# Fitting a minibinder to a MarR family regulator

The chemical problem at this site is to cover exposed phenylalanines and isoleucines while accommodating the charged and polar groups around them. The target is a MarR family transcriptional regulator from Alphaproteobacteria, and the binder is a 73-residue, three-helix miniprotein. Nothing here is measured: structures and binding effects all come from a model.

Target sequence: MSAISRHAAATSVPDDAGSDAGDDGRLSAIPQIALGPLATSLGFHLRLAQIRAFDAFFAAFAEEGLQPGGFSVLITIGENPGIRQGVLAAALMIKRSHMAKIVQGFGEAGLIERRVPPDDRRAVELTLTGDGHRLVEAKRAKFRQHEQASAACLTPDERQTLFALLRKLNGL

Starting binder: MTEEELEFELYKRALLGNVIDEYQGHYDMDSETFKKFALLYLKAKETNDPEEFKKLLDEIYEVLREFEEREAQ

The two are predicted to dock like this:
């Protein structure tokens, strides 16, 4: 007989009125579970946080067809004009073949310009075009709003601490 | 929220987490395909109808599968 996969409620649900807690009824409706060793598992917590971050990004940018990785690439090129494509791929931890396709697509859309430096014909240097800069600037307010919404359950001080710790963890 | 409604929300949360896991390797997805994928994802997240959710989930995986097949050629 196959096991029934339906999850039985094994722990008591907190008796507080979670649906009215800060108007975020979804967080208050999720049962409290015992994490055991997972309470201090970095990988466990980072996966959940990444799922939440993607969920928020899709809500903000789905209609525009803007992927999280693609926008990060454009922002990074804008902050680092002339960055080599290989350095960009390593810095963002994106496979070289995926980066090549992303860069090709943005080039075809007129958002970036590729340049081969005269002293290294195997290198590709990247800059934003005028249209690339305009796109990044046009999305700036929406990106800021998205970032604030992604961590809305945290106070401003908690967000600053979290970002500082994450930069430290990632060597940024 | 009823126990059934909570159970359905937890079920959706788990399956949509798997969708995100599957998505993570597709940074080279074209803009049109990503928009289709992401809008289906958002619809699935918002529905309270289990039959609609199953249909939307099937559509999401079909989009991902078709993209993978194009990239394999």
């Amino acid at each position: 007989m196959s096991a029934i996969s339906r999850h039985a409620a094994a722990t008591s649900v907190p008796d507080d009125a979670g649906s009215d807690a800060g108007d975020d009824g979804r967080l208050s409706a999720i049962p409290q579970i015992a994490l055991g060793p997972l309470a201090t598992s970095l990988g466990f917590h980072l996966r959940l946080a990444q799922i939440r971050a993607f969920d928020a990004f899709f809500a903000a940018f789905a209609e525009e067809g803007l992927q999280p990785g693609g926008f990060s690439v454009l922002i990074t090129i804008g902050e680092n004009p002339g960055i080599r494509q290989g350095v960009l791929a390593a810095a963002l931890m994106i496979k070289r073949s995926h980066m090549a396709k992303i860069v090709q697509g943005f080039g075809e859309a007129g958002l970036i310009e590729r340049r081969v430096p005269p002293d290294d014909r195997r290198a590709v240097e990247l800059t934003l075009t005028g249209d690339g800069h305009r796109l990044v600037e046009a999305k700036r307010a929406k990106f800021r709003q998205h970032e604030q919404a992604s961590a809305a359950c945290l106070t401003p001080d908690e967000r600053q601490t979290l970002f500082a710790l994450l930069r430290k963890l990632n060597g940024l | 929220m009823t126990e059934e409604e909570l159970e359905f929300e937890l079920y959706k949360r788990a399956l949509l987490g798997n969708v995100i896991d599957e998505y993570q390797g597709h940074y080279d997805m074209d803009s049109e395909t990503f928009k289709k994928f992401a809008l289906l994802y958002l619809k699935a997240k918002e529905t309270n109808d289990p039959e609609e959710f199953k249909k939307l989930l099937d559509e999401i995986y079909e989009v991902l599968r078709e993209f993978e097949e194009r990239e394999a050629q």

Each trial mutates the template, the best binder so far, and is compared with it.

## The rim of the interface

Trial 1 makes p.Glu7Phe/p.Glu46Asp. Glu7 has no steady target contact, while Glu46 forms a salt bridge with target Arg26. The pair is predicted to be helpful and becomes the template. In a shifted pose, Phe7 packs against target Ala17, Asp46 loses the bridge, and binder Gly17 gains a backbone hydrogen bond to target Arg47. Added nonpolar contact may contribute, but this trial cannot separate the mutations.

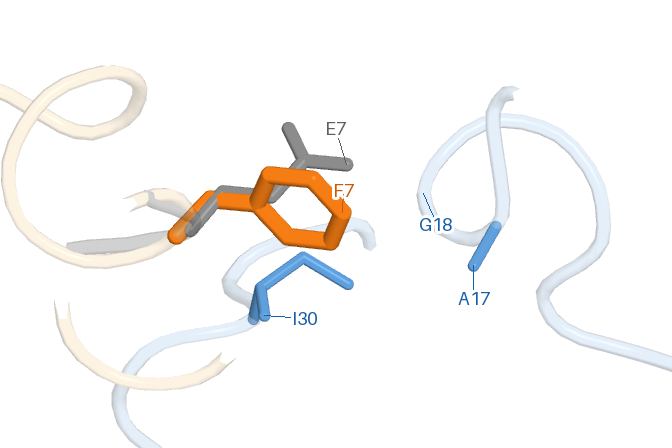
Close-up of p.Glu7Phe (old side chain gray, new orange) with target Ala17, Gly18 and Ile30 (blue), the old binder overlaid on the new pose. Dashes in these pictures mark polar contacts in a single prediction; the text follows the consensus of the predictions, so the two can differ.

In trial 2, p.Lys45Phe/p.Arg65Glu replaces a lysine resting on target Asp55 and an arginine grazing target Ile4. The combination is predicted to be very harmful and is dropped. Phe45 reaches target Ile51, Arg52 and Asp55, Glu65 makes no steady contact, and binder Ser31 and Leu39 lose their partners. The ring may lever helix 2 out of place.

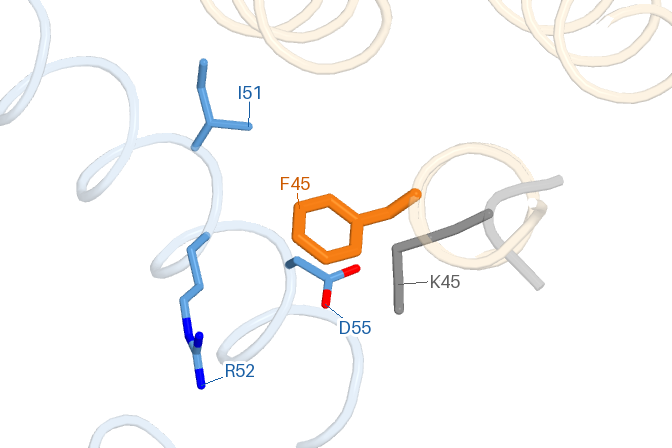
p.Lys45Phe with target Ile51, Arg52 and Asp55.

## The binder's loop and second helix

Trial 3, p.Asp28His, changes a loop residue salt-bridged to target Lys101. Predicted to be helpful, it joins the template. His28 packs against target His98, Lys101 and Ile102, suggesting that a ring covering this patch is worth more than an exposed charge pair.

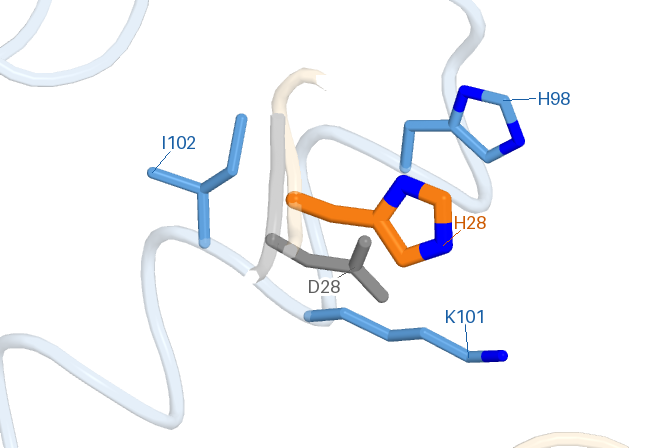
p.Asp28His with target His98, Lys101 and Ile102.

Trial 4 is p.Ser31Leu/p.Leu39Tyr. Ser31 hydrogen-bonds to the backbone of target Gly65, and Leu39 lies on target Ala62 and Glu63. The prediction is that they are very harmful, so neither stays. Leu31 only packs on Gly65, Tyr39 finds no steady partner, and binder Phe34 and Ala38 lose some packing. Added bulk at either position may unseat this closely fitted helix.

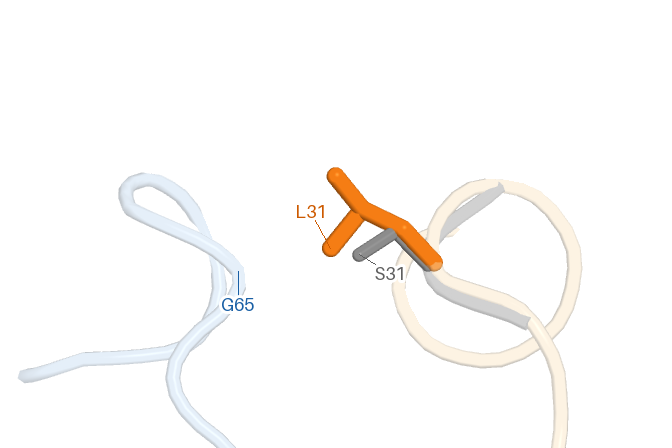
p.Ser31Leu with target Gly65, the old binder overlaid on the new pose.

Trial 5 brings p.Tyr27Ile/p.Leu64Phe. Tyr27 touches target Phe54 and makes a backbone hydrogen bond to target Gln67; Leu64 has no steady target contact. This pair is predicted to be helpful and is carried forward. Ile27 nestles against target Ile94 and Ile102, while Phe64 stays off the interface. The aliphatic match is a plausible reason, though Phe64 could act through the binder's fold.

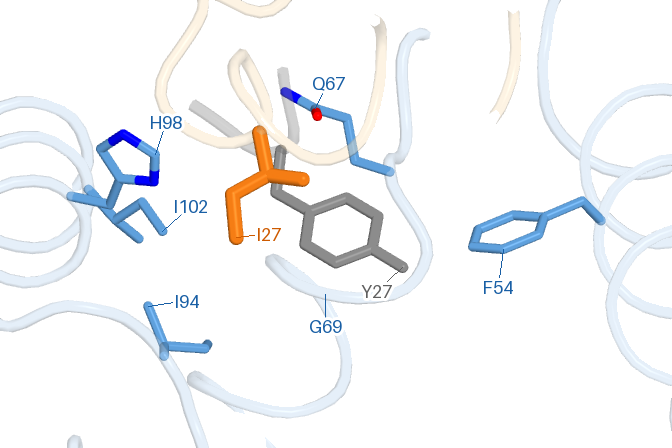
p.Tyr27Ile with target Phe54, Gln67, Ile94 and Ile102.

## Along the first helix

In trial 6, p.Gln24Lys/p.Gly25Glu alters Gln24, which lies on target Phe54, and Gly25, whose backbone hydrogen-bonds to target His98. The change is predicted to be harmless but no gain, so the template stands. Both contacts survive. Glu25 adds a salt bridge to target Lys95, while Lys24 approaches the like charge of target Arg47; these effects may cancel.

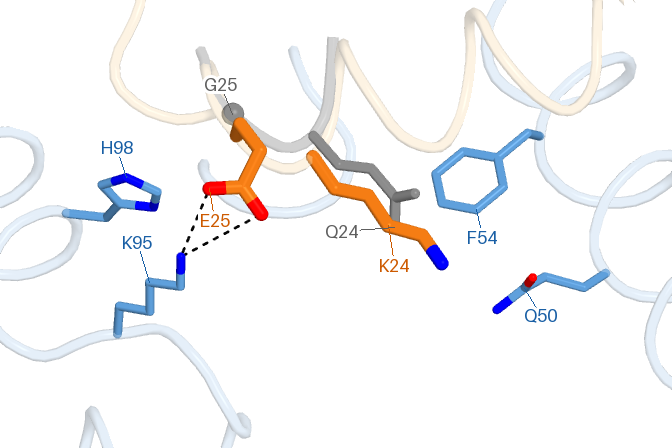
p.Gln24Lys/p.Gly25Glu with target Gln50, Phe54, Lys95 and His98.

Trial 7, p.Phe7Glu/p.Gln24Lys, again replaces the glutamine on target Phe54, along with Phe7, which in this template has no steady target contact. The pair is predicted to be harmful and is discarded. Lys24 keeps Phe54 and hydrogen-bonds to target Gln50, Glu7 has no steady partner, and binder Gly17 loses its bond to target Arg47. Lysine's tolerance in trial 6 points suspicion at Glu7.

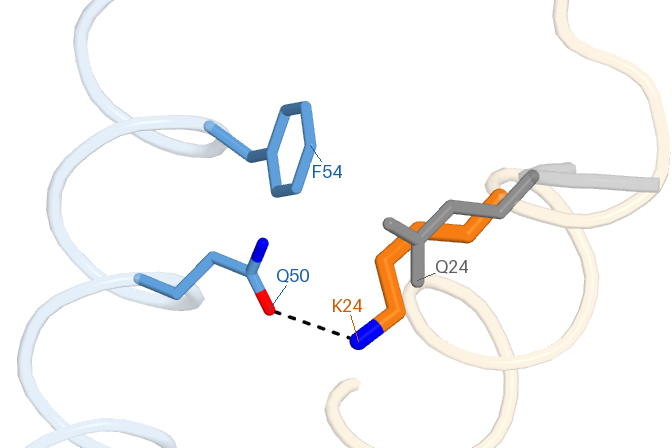
p.Gln24Lys with target Gln50 and Phe54.

Trial 8 combines p.Val19Ala/p.Gln24Lys, changing a valine without steady target contact and the same glutamine on target Phe54. Predicted to be harmless, they leave the template unchanged. Ala19 stays off the target, and Lys24 again reaches target Gln50 and Phe54. Its methylene groups probably cover the ring much as glutamine's do.

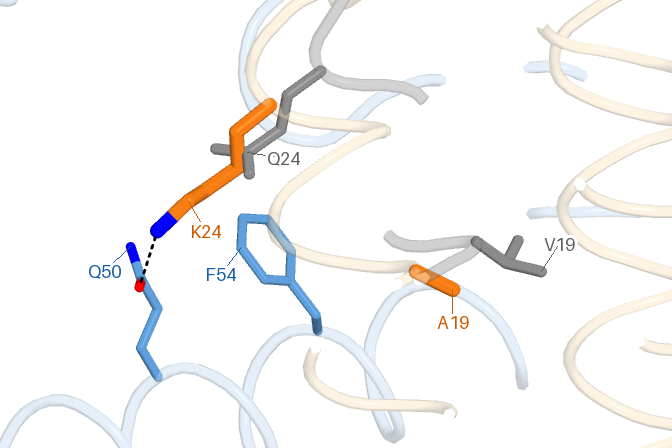
p.Val19Ala/p.Gln24Lys with target Gln50 and Phe54.

Trial 9 tries p.Gln24Phe/p.Ser31Asn, at the contacts with target Phe54 and the backbone of target Gly65. Together they are predicted to be harmful, and are set aside. Phe24 still touches Phe54, Asn31 packs on Gly65 without the hydrogen bond, and binder Leu6, Arg13 and Ile20 lose packing. A rigid ring may displace helix 1.

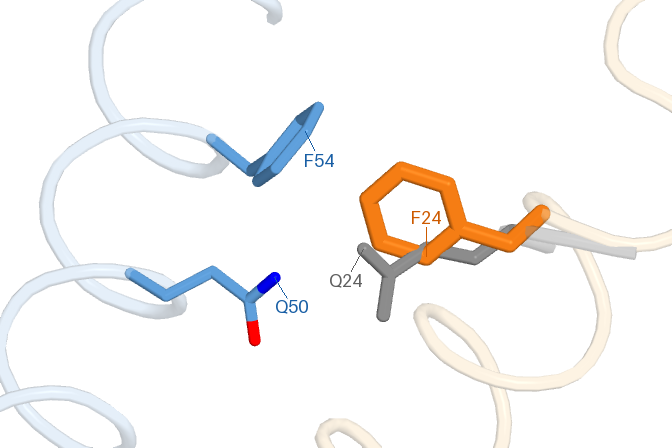
p.Gln24Phe with target Gln50 and Phe54.

Trial 10 makes p.Phe7Glu alone, at a residue with no steady target contact. It is predicted to be harmful, so Phe7 stays. Glu7 also lacks a partner, and binder Gly17 again loses its bond to target Arg47. Position 7 appears to matter, but its own contacts do not explain why.

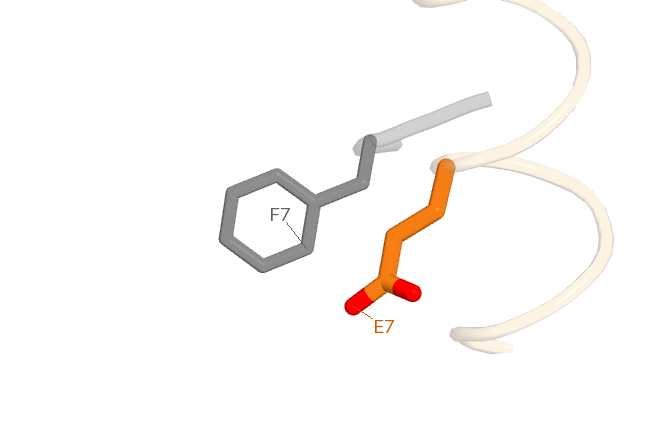
p.Phe7Glu, with no target residue close enough to draw.

## The polar border and the aromatic patch

Trial 11 is p.Asp21His/p.His26Trp. Asp21 forms a salt bridge with target Arg47, and His26 only brushes target Gln67. These mutations are predicted to be very harmful and go no further. His21 has no steady contact, while Trp26 still just brushes Gln67. The lost charge pair is a likely cause, although tryptophan could also disturb the loop.

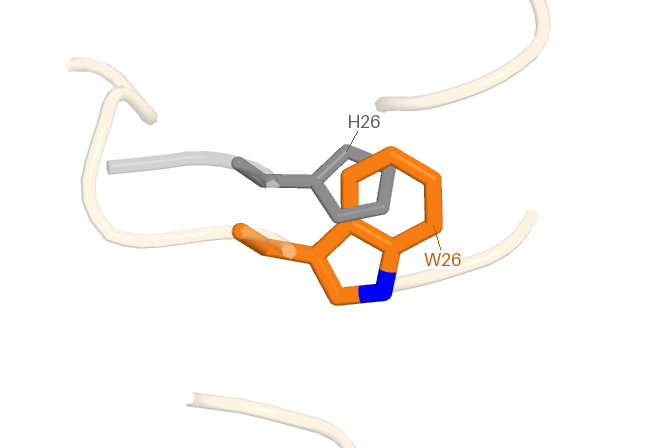
p.His26Trp, with no target residue close enough to draw.

In trial 12, p.Glu9Ala/p.Ser31Asn changes a glutamate skimming target Ala29 and the serine bonded to target Gly65. The pair is predicted to be harmless, without displacing the template. Ala9 loses contact; Asn31 packs on Gly65 and hydrogen-bonds to target Gln67. Another small polar residue can apparently serve here, making Phe24 the likelier problem in trial 9.

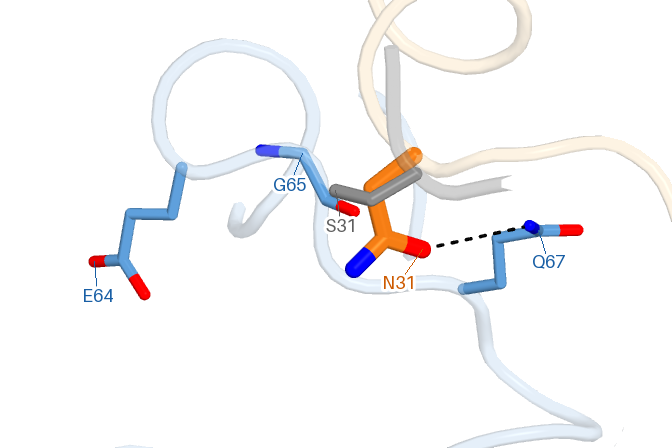
p.Ser31Asn with target Glu64, Gly65 and Gln67.

Trial 13 isolates p.Gln24Lys, at the contact with target Phe54. Alone it is predicted to be harmless, and the template keeps glutamine. Lys24 retains Phe54 and hydrogen-bonds to target Gln50. Binder Gly17 loses its bond to target Arg47 here too, so that loss by itself probably does not explain the Glu7 results.

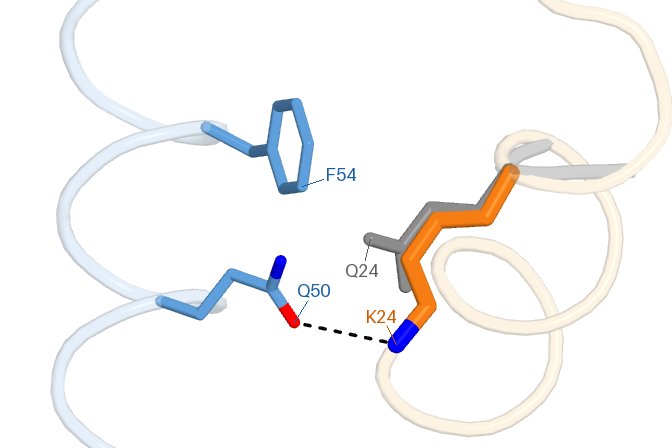
p.Gln24Lys with target Gln50 and Phe54, the old binder overlaid on the new pose.

Trial 14 makes p.Asp21Gln/p.Tyr23Met. Asp21 pairs with target Arg47; Tyr23 packs on target Phe54, Phe58 and Gln67 and hydrogen-bonds to the last. The result is predicted to be very harmful, and both are rejected. Gln21 offers Arg47 only a neutral hydrogen bond, and Met23 keeps the phenylalanines but loses Gln67. Either loss could matter, though the parallel with trial 11 suggests the charge does.

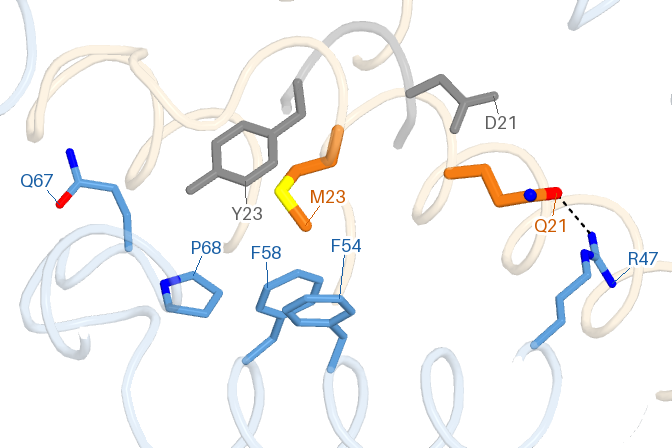
p.Asp21Gln/p.Tyr23Met with target Arg47, Phe54, Phe58 and Gln67.

Trial 15, p.Met29Val/p.Leu42Phe, changes Met29, whose backbone bonds to target Gln67, and Leu42, which sits on target Phe58 and Ala59. This pair is predicted to be very harmful and is not kept. Val29 preserves the bond and Phe42 extends to target Asp55, but binder Lys35 loses hold of target Glu63. The ring may crowd helix 2, or branched valine may strain the loop.

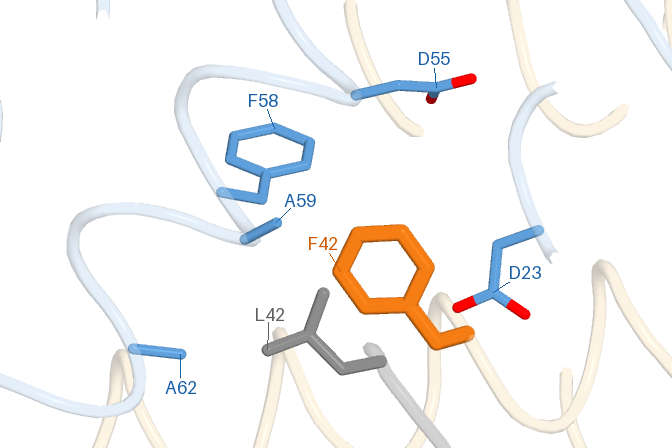
p.Leu42Phe with target Asp55, Phe58, Ala59 and Ala62.

## Outer charge pairs

Trial 16 shortens a helix 3 residue salt-bridged to target Lys101, with p.Glu71Asp. It is predicted to be harmless, and the template stays as it is. Asp71 keeps the bridge and adds a backbone hydrogen bond to Lys101, so either acid seems to reach.

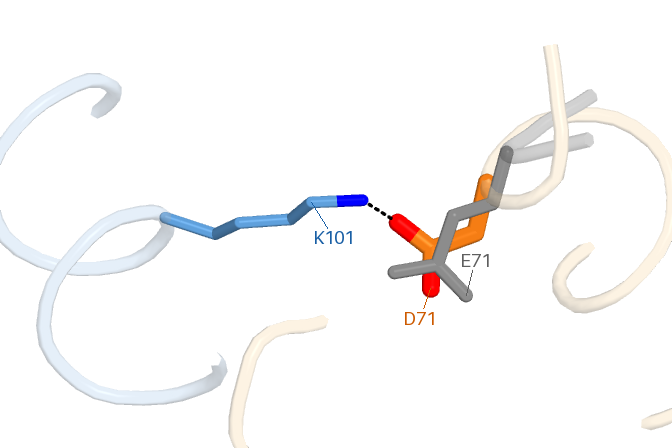
p.Glu71Asp with target Lys101.

Trial 17 is p.Gly25His/p.Lys45Arg, at the backbone bond to target His98 and the contact with target Asp55. Predicted to be harmless, these mutations offer no advantage and are not adopted. His25 keeps the bond, which needs no particular side chain, and Arg45 forms a salt bridge with Asp55. A flexible cation appears to suit this position.

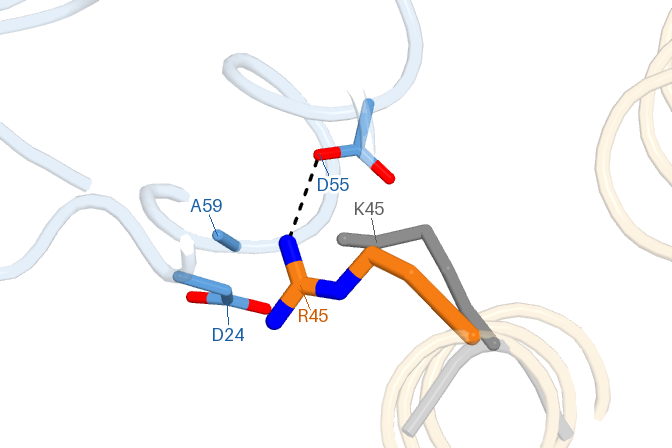
p.Lys45Arg with target Asp24, Asp55 and Ala59.

## The whole interface

The best design comes from trial 5 and carries p.Glu7Phe/p.Tyr27Ile/p.Asp28His/p.Glu46Asp/p.Leu64Phe. It is predicted to bind far better than the starting binder, with a confidently modelled interface.

Final binder: MTEEELFFELYKRALLGNVIDEYQGHIHMDSETFKKFALLYLKAKDTNDPEEFKKLLDEIYEVFREFEEREAQ

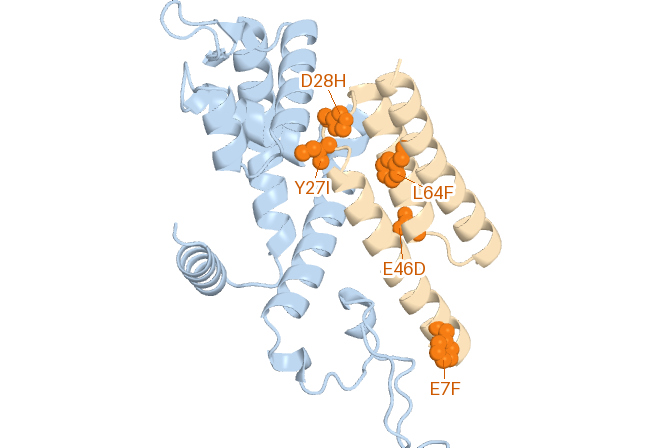
The final complex, with the target pale blue, the binder pale orange and side chains that differ from the start as orange spheres.

The predictions favor a nonpolar center, with binder Ile20, Tyr23, Phe34, Phe37, Tyr41 and Leu42 covering target Phe54 and Phe58. In the loop, they favor aliphatic Ile27 against target Ile94 and Ile102, and the His28 ring against target His98 and Lys101. Phe7 is preferred to glutamate, for unclear reasons.

Around that center, they favor an acid at binder position 21 for target Arg47, tyrosine at 23 for target Gln67, and a small polar residue at 31 beside target Gly65. Position 24 accepts glutamine or lysine, 45 lysine or arginine, and 71 either acid.

The changes to avoid are neutralizing Asp21 and adding aromatic bulk at binder positions 24, 39, 42 or 45, although each of these warnings rests on paired mutations.